Side-chain requirements of a minibinder for a type II restriction endonuclease

A methionine, set in a short loop with a proline on either side, is the most distinctive residue of the site studied here on a bacterial type II restriction endonuclease. Beside this largely nonpolar loop lie strands bearing lysines and polar side chains, and a second loop that carries an arginine. A helical minibinder of 91 residues was modelled against this surface. All structures and binding effects described below were computed, and none was measured.

The target sequence was: MDLEQTFLKIIEKKHKELNLGQDYNAIFSKIRDFEANAIGQIGEEFLKSVLNAIDEVINDGIIHDEYDIMTKSGASFEVKTARKGRTNNTFQFNGINPRYNYHFLICLGVCEDKLLYRVFKKDEINYIHKERKYFMKQNEFKKQLVPMNPDNQVNYKLTLNLKELKEIVNLIKELEGILELDKYF

The starting binder sequence was: MSEEQKIKNEALVEKVKALLKEVEEFMEEYKDDKELYEMASQLQDPANAAINYYEDVVDSGSKYDQNLFTFAAEYFFGEFAEFLEIIKERQ

Computed backbone of the complex, before any changes:
């Protein structure tokens, strides 16, 4: 599977669906025409395609509040997609709920000329009572999940920079490794 | 979006950028103090989020993006002020 061409085809399909109409030079440059909701739909469709090639996706067409994708092995995935900010090299992965029951969080970062990603386990999100804050911790990585909404503190955002994300070429091998280790869940 | 709101938003994001520069200066000042360095460094993400949301407001003008920007800026200012109190108590 050529992951960048797969992602490009999904972008082109969605761009045509929404009747968006300008020619762009970079492979993913049309990503900048979309609002956040559409970017999320593109990323979810892409990762369903990838995960279905590795393990059968069993919840296609079924909406579930606590995860986006469930595979036949029983692994569940939350997907967050963000494009790079114009004036800094950061991505804002919005809408993370630390209390929902999913096994993995996949962050997909979209630049105009490449795709980046990072995979977290749900249990790498920790609430530290003394600080009254959620943190994402993975090996030496530690970042606060920052509240998005003052009214109810339900949704959080995770900010990642370019150095904290991996090149997309590694995604399939990483997911295959994750799914083989989780056979006994 | 009104011209008055555009001026207000621009003033807010310039304040965020100015304080982010101060965060970077604190990171250099405290590079040998692991605890303070980490506290200062953690302020970068909320500041950058506010800047990215400002870009969204410029593009869309929507009330939803405006609320995200306003909250992100206010959150950053509060966290920055808390950091200042911490370093003041150590003097």
């Amino acid at each position: 599977m050529d992951l960048e061409q797969t992602f490009l085809k999904i972008i082109e399909k969605k761009h045509k669906e929404l009747n968006l109409g300008q020619d762009y030079n970079a492979i993913f440059s049309k990503i900048r025409d979309f609002e956040a909701n559409a970017i999320g739909q593109i990323g979810e469709e892409f990762l369903k395609s990838v995960l279905n090639a590795i393990d059968e996706v069993i919840n296609d067409g079924i909406i579930h509040d606590e995860y986006d994708i469930m595979t036949k092995s029983g692994a569940s995935f939350e997907v967050k997609t963000a494009r790079k900010g114009r004036t800094n090299n950061t991505f804002q992965f919005n809408g993370i709920n630390p209390r929902y029951n999913y096994h993995f969080l996949i962050c997909l970062g979209v630049c105009e000329d490449k795709l980046l990603y990072r995979v977290f386990k749900k249990d790498e999100i920790n609430y530290i009572h003394k600080e009254r804050k959620y943190f994402m911790k993975q090996n030496e990585f530690k970042k606060q999940l920052v509240p998005m909404n003052p009214d109810n503190q339900v949704n959080y955002k995770l900010t990642l920079n370019l150095k904290e994300l991996k090149e997309i070429v590694n995604l399939i091998k990483e997911l295959e490794g994750i799914l083989e280790l989780d056979k006994y869940f | 979006m009104s011209e008055e709101q555009k001026i207000k938003n621009e003033a807010l994001v310039e304040k965020v950028k100015a304080l982010l520069k101060e965060v970077e200066e604190f990171m250099e000042e405290y590079k040998d103090d692991k605890e303070l360095y980490e506290m200062a460094s953690q302020l970068q993400d909320p500041a950058n989020a506010a800047i990215n949301y400002y870009e969204d407001v410029v593009d869309s003008g929507s009330k939803y993006d405006q609320n995200l920007f306003t909250f992100a800026a206010e959150y950053f200012f509060g966290e920055f002020a808390e950091f200042l109190e911490i370093i003041k108590e150590r003097q």

The binder initially met the target with its second and third helices. The second ran across the strands to the loop containing the target's Arg86, Thr87 and Asn88, while the third faced the methionine loop, from Val146 to Pro150. Each design made one substitution in the incumbent, the best binder up to that point, and was compared with it.

The first design, E55Q in the second helix, made predicted binding far weaker. The binder's Glu55 had packed against the target's Arg86 and hydrogen-bonded to the backbone of Arg86 and Thr87, as well as to the Thr87 side chain. Glutamine, similar in size but uncharged, only grazed Thr87. The interface also shifted elsewhere: binder Asp45 lost its salt bridge to Lys143 and moved toward Gln144, and binder Asn48 lost a hydrogen bond to Asn88. The penalty may therefore have reflected this wider rearrangement more than the local loss.

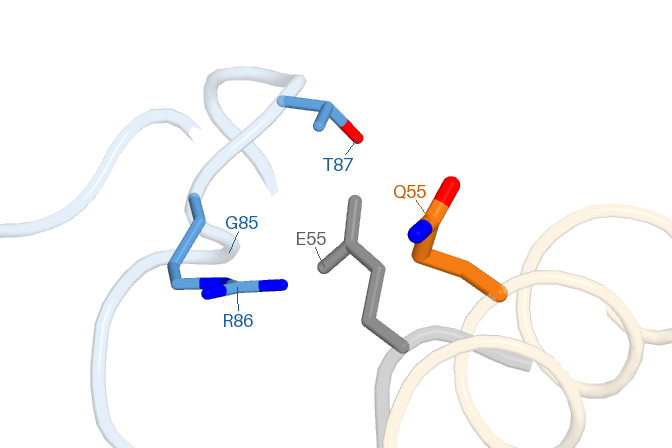
E55Q beside Gly85, Arg86 and Thr87, with the old side chain in gray, the new one in orange and the target's residues in blue. Only one of the repeated predictions is pictured each time, with dashes for its possible hydrogen bonds; the text counts only contacts that most of the models share.

With F71R, in the third helix, predicted affinity fell sharply. The binder's Phe71 had lain against Pro147, Met148, Asn149 and Pro150 of the target. The arginine variant could not be placed on the target with confidence, so its contacts were unknown. A flexible, charged side chain was probably a poor replacement for a flat ring on this mostly nonpolar surface.

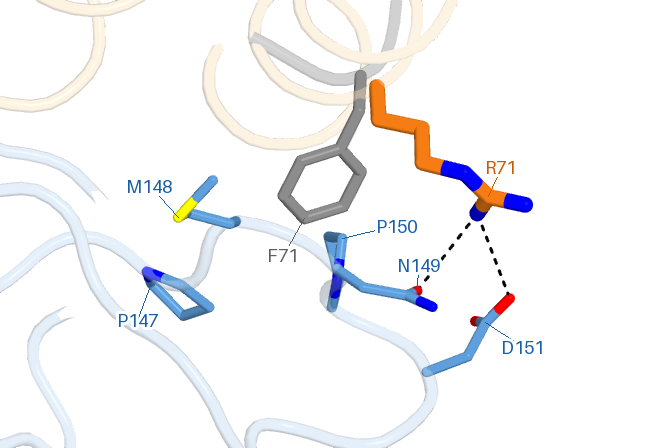
F71R and the target loop from Pro147 to Asp151.

N52A, in the second helix, was computed to be strongly unfavorable. The binder's Asn52 had hydrogen-bonded to the target's Asn88 and Thr90 while packing against Gln92. Alanine kept only the packing, and nearby Asn48 of the binder came away from Thr90. The short amide seemed to matter because it linked a loop and a strand of the target through polar groups that a methyl group cannot satisfy.

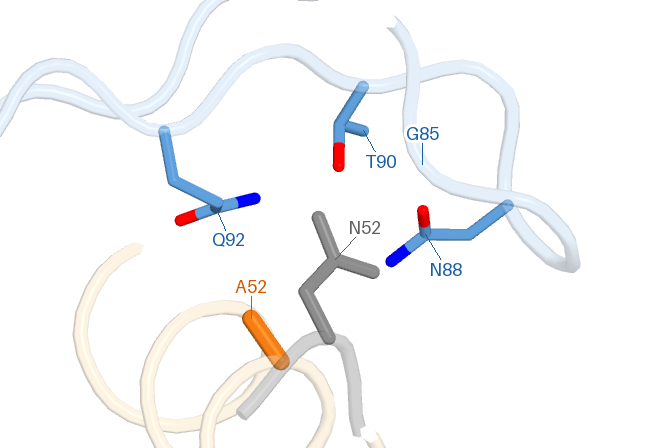
N52A with the target's Gly85, Asn88, Thr90 and Gln92.

Predicted affinity rose with D45S, earlier in the same helix. Asp45 had formed a salt bridge with the target's Lys143 and packed against that residue and Thr159, whereas serine made only light contact in the area. At the same time, the binder's Gln42 gained hydrogen bonds to the backbone of Lys142 and Gln144 and packed against Phe135. An exposed salt bridge often contributes little once the cost of displacing water is paid, and the smaller residue may have let this end of the helix settle more favorably. This design became the incumbent.

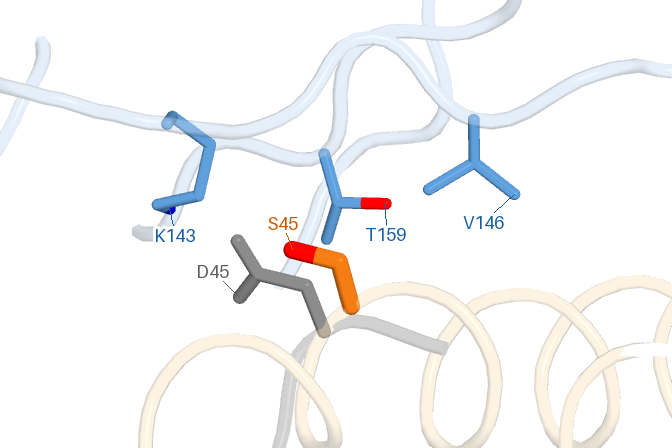
D45S with the target's Lys143, Val146 and Thr159.

The neighboring substitution P46N was predicted to improve binding over the serine-containing incumbent. Pro46 had packed against the target's Val146, which asparagine hardly reached, so the local contacts did not explain the gain. Proline lacks a backbone amide hydrogen and distorts a helix, and its removal may have allowed the binder to sit differently. Binder Leu68 now packed against Met148, Glu55 added a hydrogen bond from its backbone to Arg86, and Gln42 packed against Gln144. In exchange, Gln42 left Phe135 and Lys142, and Asn48 lost a hydrogen bond to Asn88. The new incumbent carried both D45S and P46N.

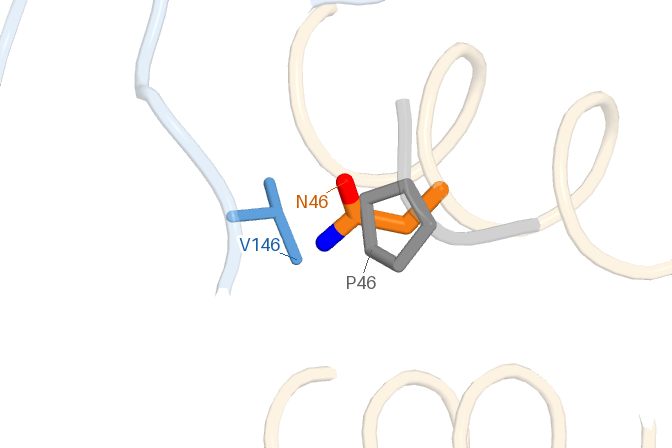
P46N next to the target's Val146.

Y75T, in the third helix, weakened predicted binding. The binder's Tyr75 had packed against the target's Val146 and Pro147 and hydrogen-bonded to Gln144. Threonine made only marginal contact with Val146, and one helical turn away the binder's Phe71 lost its packing on Pro147 and Met148. The backbone bond from Glu55 to Arg86 also disappeared. Threonine has a hydroxyl, but it was evidently too short to use it as tyrosine had.

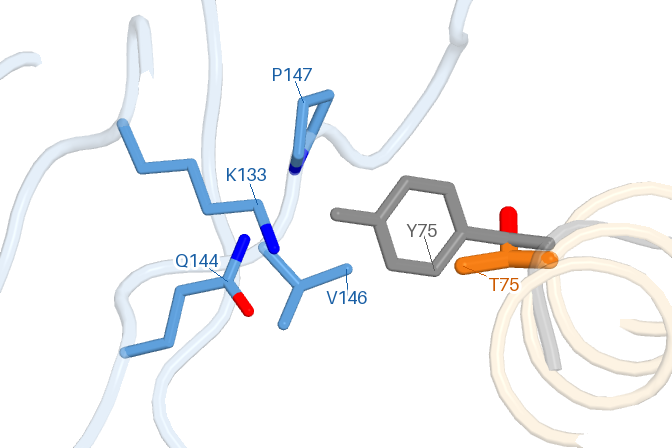
Y75T with the target's Lys133, Gln144, Val146 and Pro147.

At the same position, Y75L left the binder much less likely to bind, by the model. Leucine also did no more than brush the target's Val146, and the salt bridge between binder Glu79 and target Lys133 was lost. Hydrophobicity alone apparently could not replace the reach and shape of tyrosine, although the contacts did not fully explain why leucine fared worse than threonine.

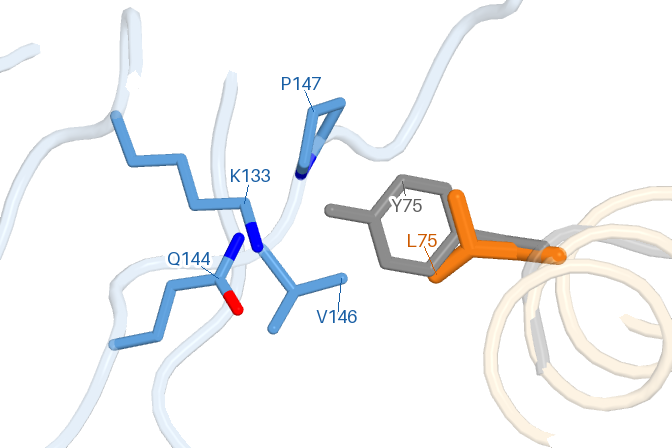
Y75L with the target's Lys133, Gln144, Val146 and Pro147.

A72V, also in the third helix, was predicted to impair binding. Alanine and valine both lay at the edge of contact with the target's Lys157, and no other interaction changed, which left the result unexplained by contacts. Valine branches close to the backbone and suits helices less well than alanine, so it may have incurred a cost without adding useful packing.

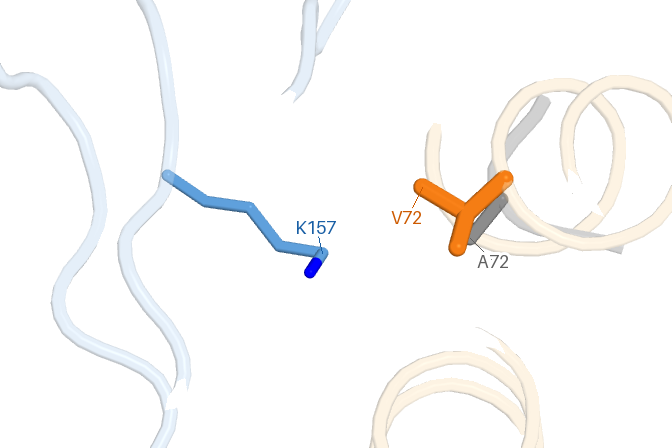
A72V beside the target's Lys157.

Predicted affinity fell with Y75F. Phenylalanine preserved the packing against the target's Val146 and Pro147 but could not hydrogen-bond to Gln144, and the rest of the interface was unchanged. Because the substitution removed only the hydroxyl, it gave the most direct indication that this bond contributed. Together, the threonine, leucine and phenylalanine variants suggested that the position needed both an aromatic ring and a polar tip.

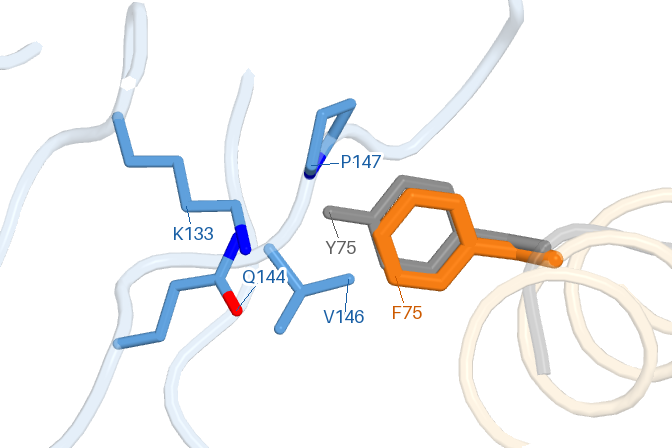
Y75F with the target's Lys133, Gln144, Val146 and Pro147.

F71W left predicted binding about the same, and phenylalanine was retained. Tryptophan packed against the target's Met148, Asn149 and Pro150, though no longer against Pro147. Set beside the arginine result, this suggested that the loop accepted a broad aromatic face but offered no reward for a larger one.

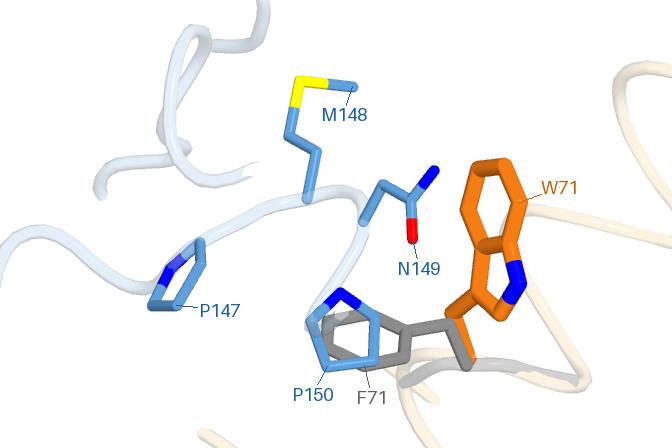
F71W against the target's Pro147, Met148, Asn149 and Pro150.

D59E, toward the end of the second helix, was computed to be roughly neutral. Aspartate had formed a salt bridge with the target's Arg86, and the longer glutamate reached Arg83 as well. Binder Ser45 gained a hydrogen bond to Lys143, while Glu55 gained packing on Thr87 but lost its backbone bond to Arg86. The added charge pairing may have been offset by solvent exposure and the greater flexibility of glutamate. The incumbent kept Asp59.

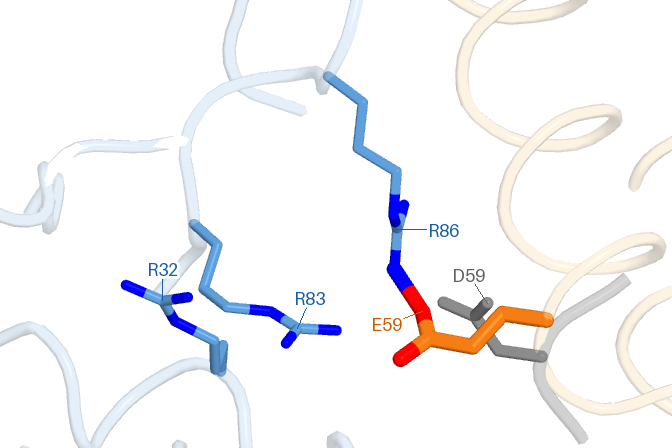
D59E among the target's Arg32, Arg83 and Arg86.

Predicted affinity held about steady with E55A. Alanine gave up the glutamate's hydrogen bonds to the target's Arg86 and Thr87 and only skimmed Arg86, while binder Asn52 gained a hydrogen bond to Gln92. The glutamate's many contacts were thus dispensable in this setting, perhaps because they barely repaid the cost of desolvating its charge. The large penalty for E55Q could not simply be attributed to a need for that charge, although glutamine had been tested before D45S and P46N were present. Glu55 stayed in the incumbent.

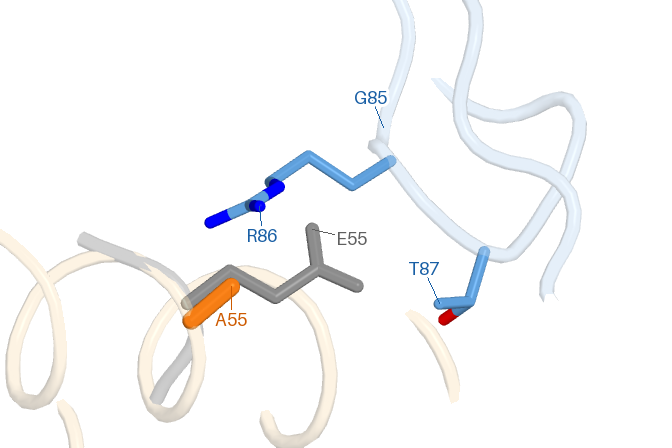
E55A with the target's Gly85, Arg86 and Thr87.

L68E, in the third helix, was computed to be unfavorable. Leucine had packed against the target's Met148, which glutamate scarcely touched. Binder Ala49 also lost its packing on Lys157 and Glu55 its backbone bond to Arg86, and a new salt bridge between binder Lys34 and target Glu140 did not make up the difference. As with F71R, a charged side chain appeared ill suited to the surroundings of the methionine.

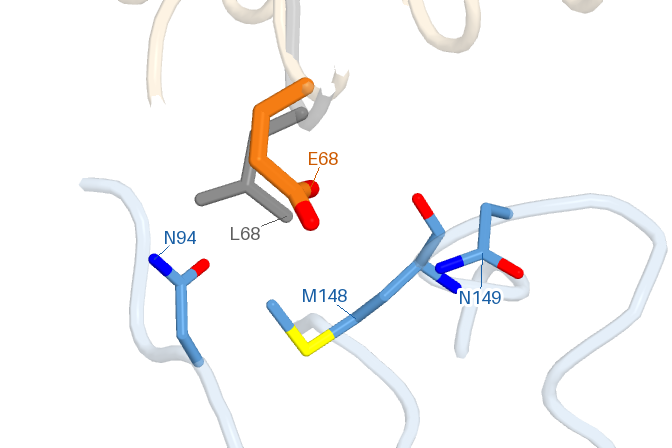
L68E with the target's Asn94, Met148 and Asn149.

Q42N, in the second helix, made predicted binding weaker. Asparagine kept the hydrogen bond to the backbone of the target's Gln144 but lost the packing that glutamine had made against that residue. Farther along the helix, the backbone bond from Glu55 to Arg86 was lost again. The extra methylene of glutamine probably let it bond and pack at the same time.

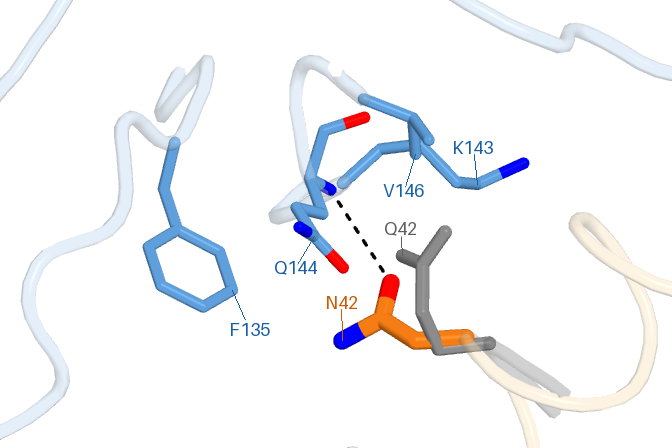
Q42N with the target's Phe135, Lys143, Gln144 and Val146.

N46D made little difference to predicted binding and was not carried forward. Aspartate, like asparagine, was only just in contact with the target's Val146. This indifference to charge was consistent with the earlier gain having come from the removal of proline rather than from a particular interaction of asparagine.

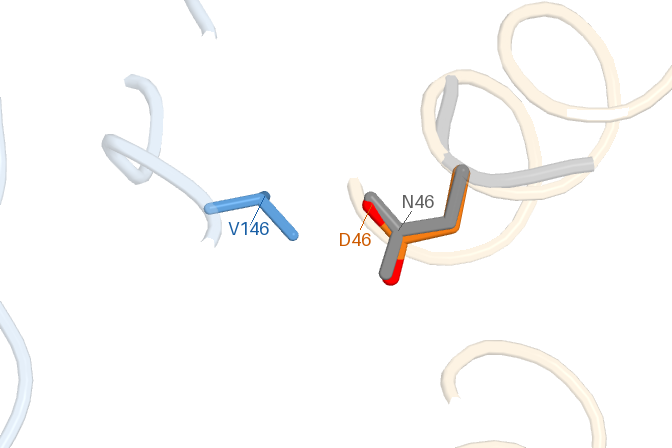
N46D next to the target's Val146.

The best design overall was the one combining D45S and P46N. Its predicted binding was far stronger than that of the starting binder, and its interface was modelled with confidence.

Its sequence was: MSEEQKIKNEALVEKVKALLKEVEEFMEEYKDDKELYEMASQLQSNANAAINYYEDVVDSGSKYDQNLFTFAAEYFFGEFAEFLEIIKERQ

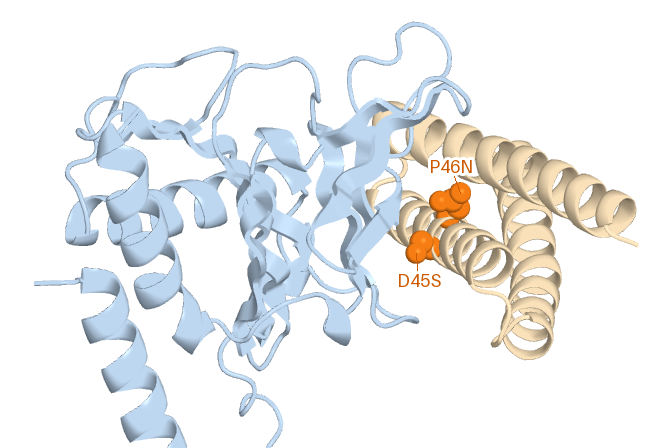
The final complex, with the target in pale blue, the binder in pale orange and the side chains that differ from the start as orange spheres.

Taken together, the predictions favored a binder that covered the methionine loop with nonpolar surface and met the neighboring strands with well-placed polar groups. On the third helix, this meant leucine at position 68 against the target's Met148, phenylalanine or tryptophan at 71 over the loop, and tyrosine at 75 to pack on Val146 and Pro147 while bonding to Gln144. On the second helix, it meant asparagine at 52 for the target's Asn88 and Thr90, glutamine at 42 for Gln144, a small neutral serine at 45, and asparagine or aspartate in place of proline at 46. Binder Asn48, Ala49, Tyr53 and Glu79 also contacted the target but were never varied.

The positions facing Arg86 were more permissive, with either acid accepted at 59 and glutamate or alanine at 55, and added salt bridges did not by themselves raise predicted affinity. The predictions argued against charged residues at 68 and 71, shorter side chains at 42 and 52, valine at 72, glutamine at 55 (at least in the starting binder), and the loss of either the ring or the hydroxyl of Tyr75.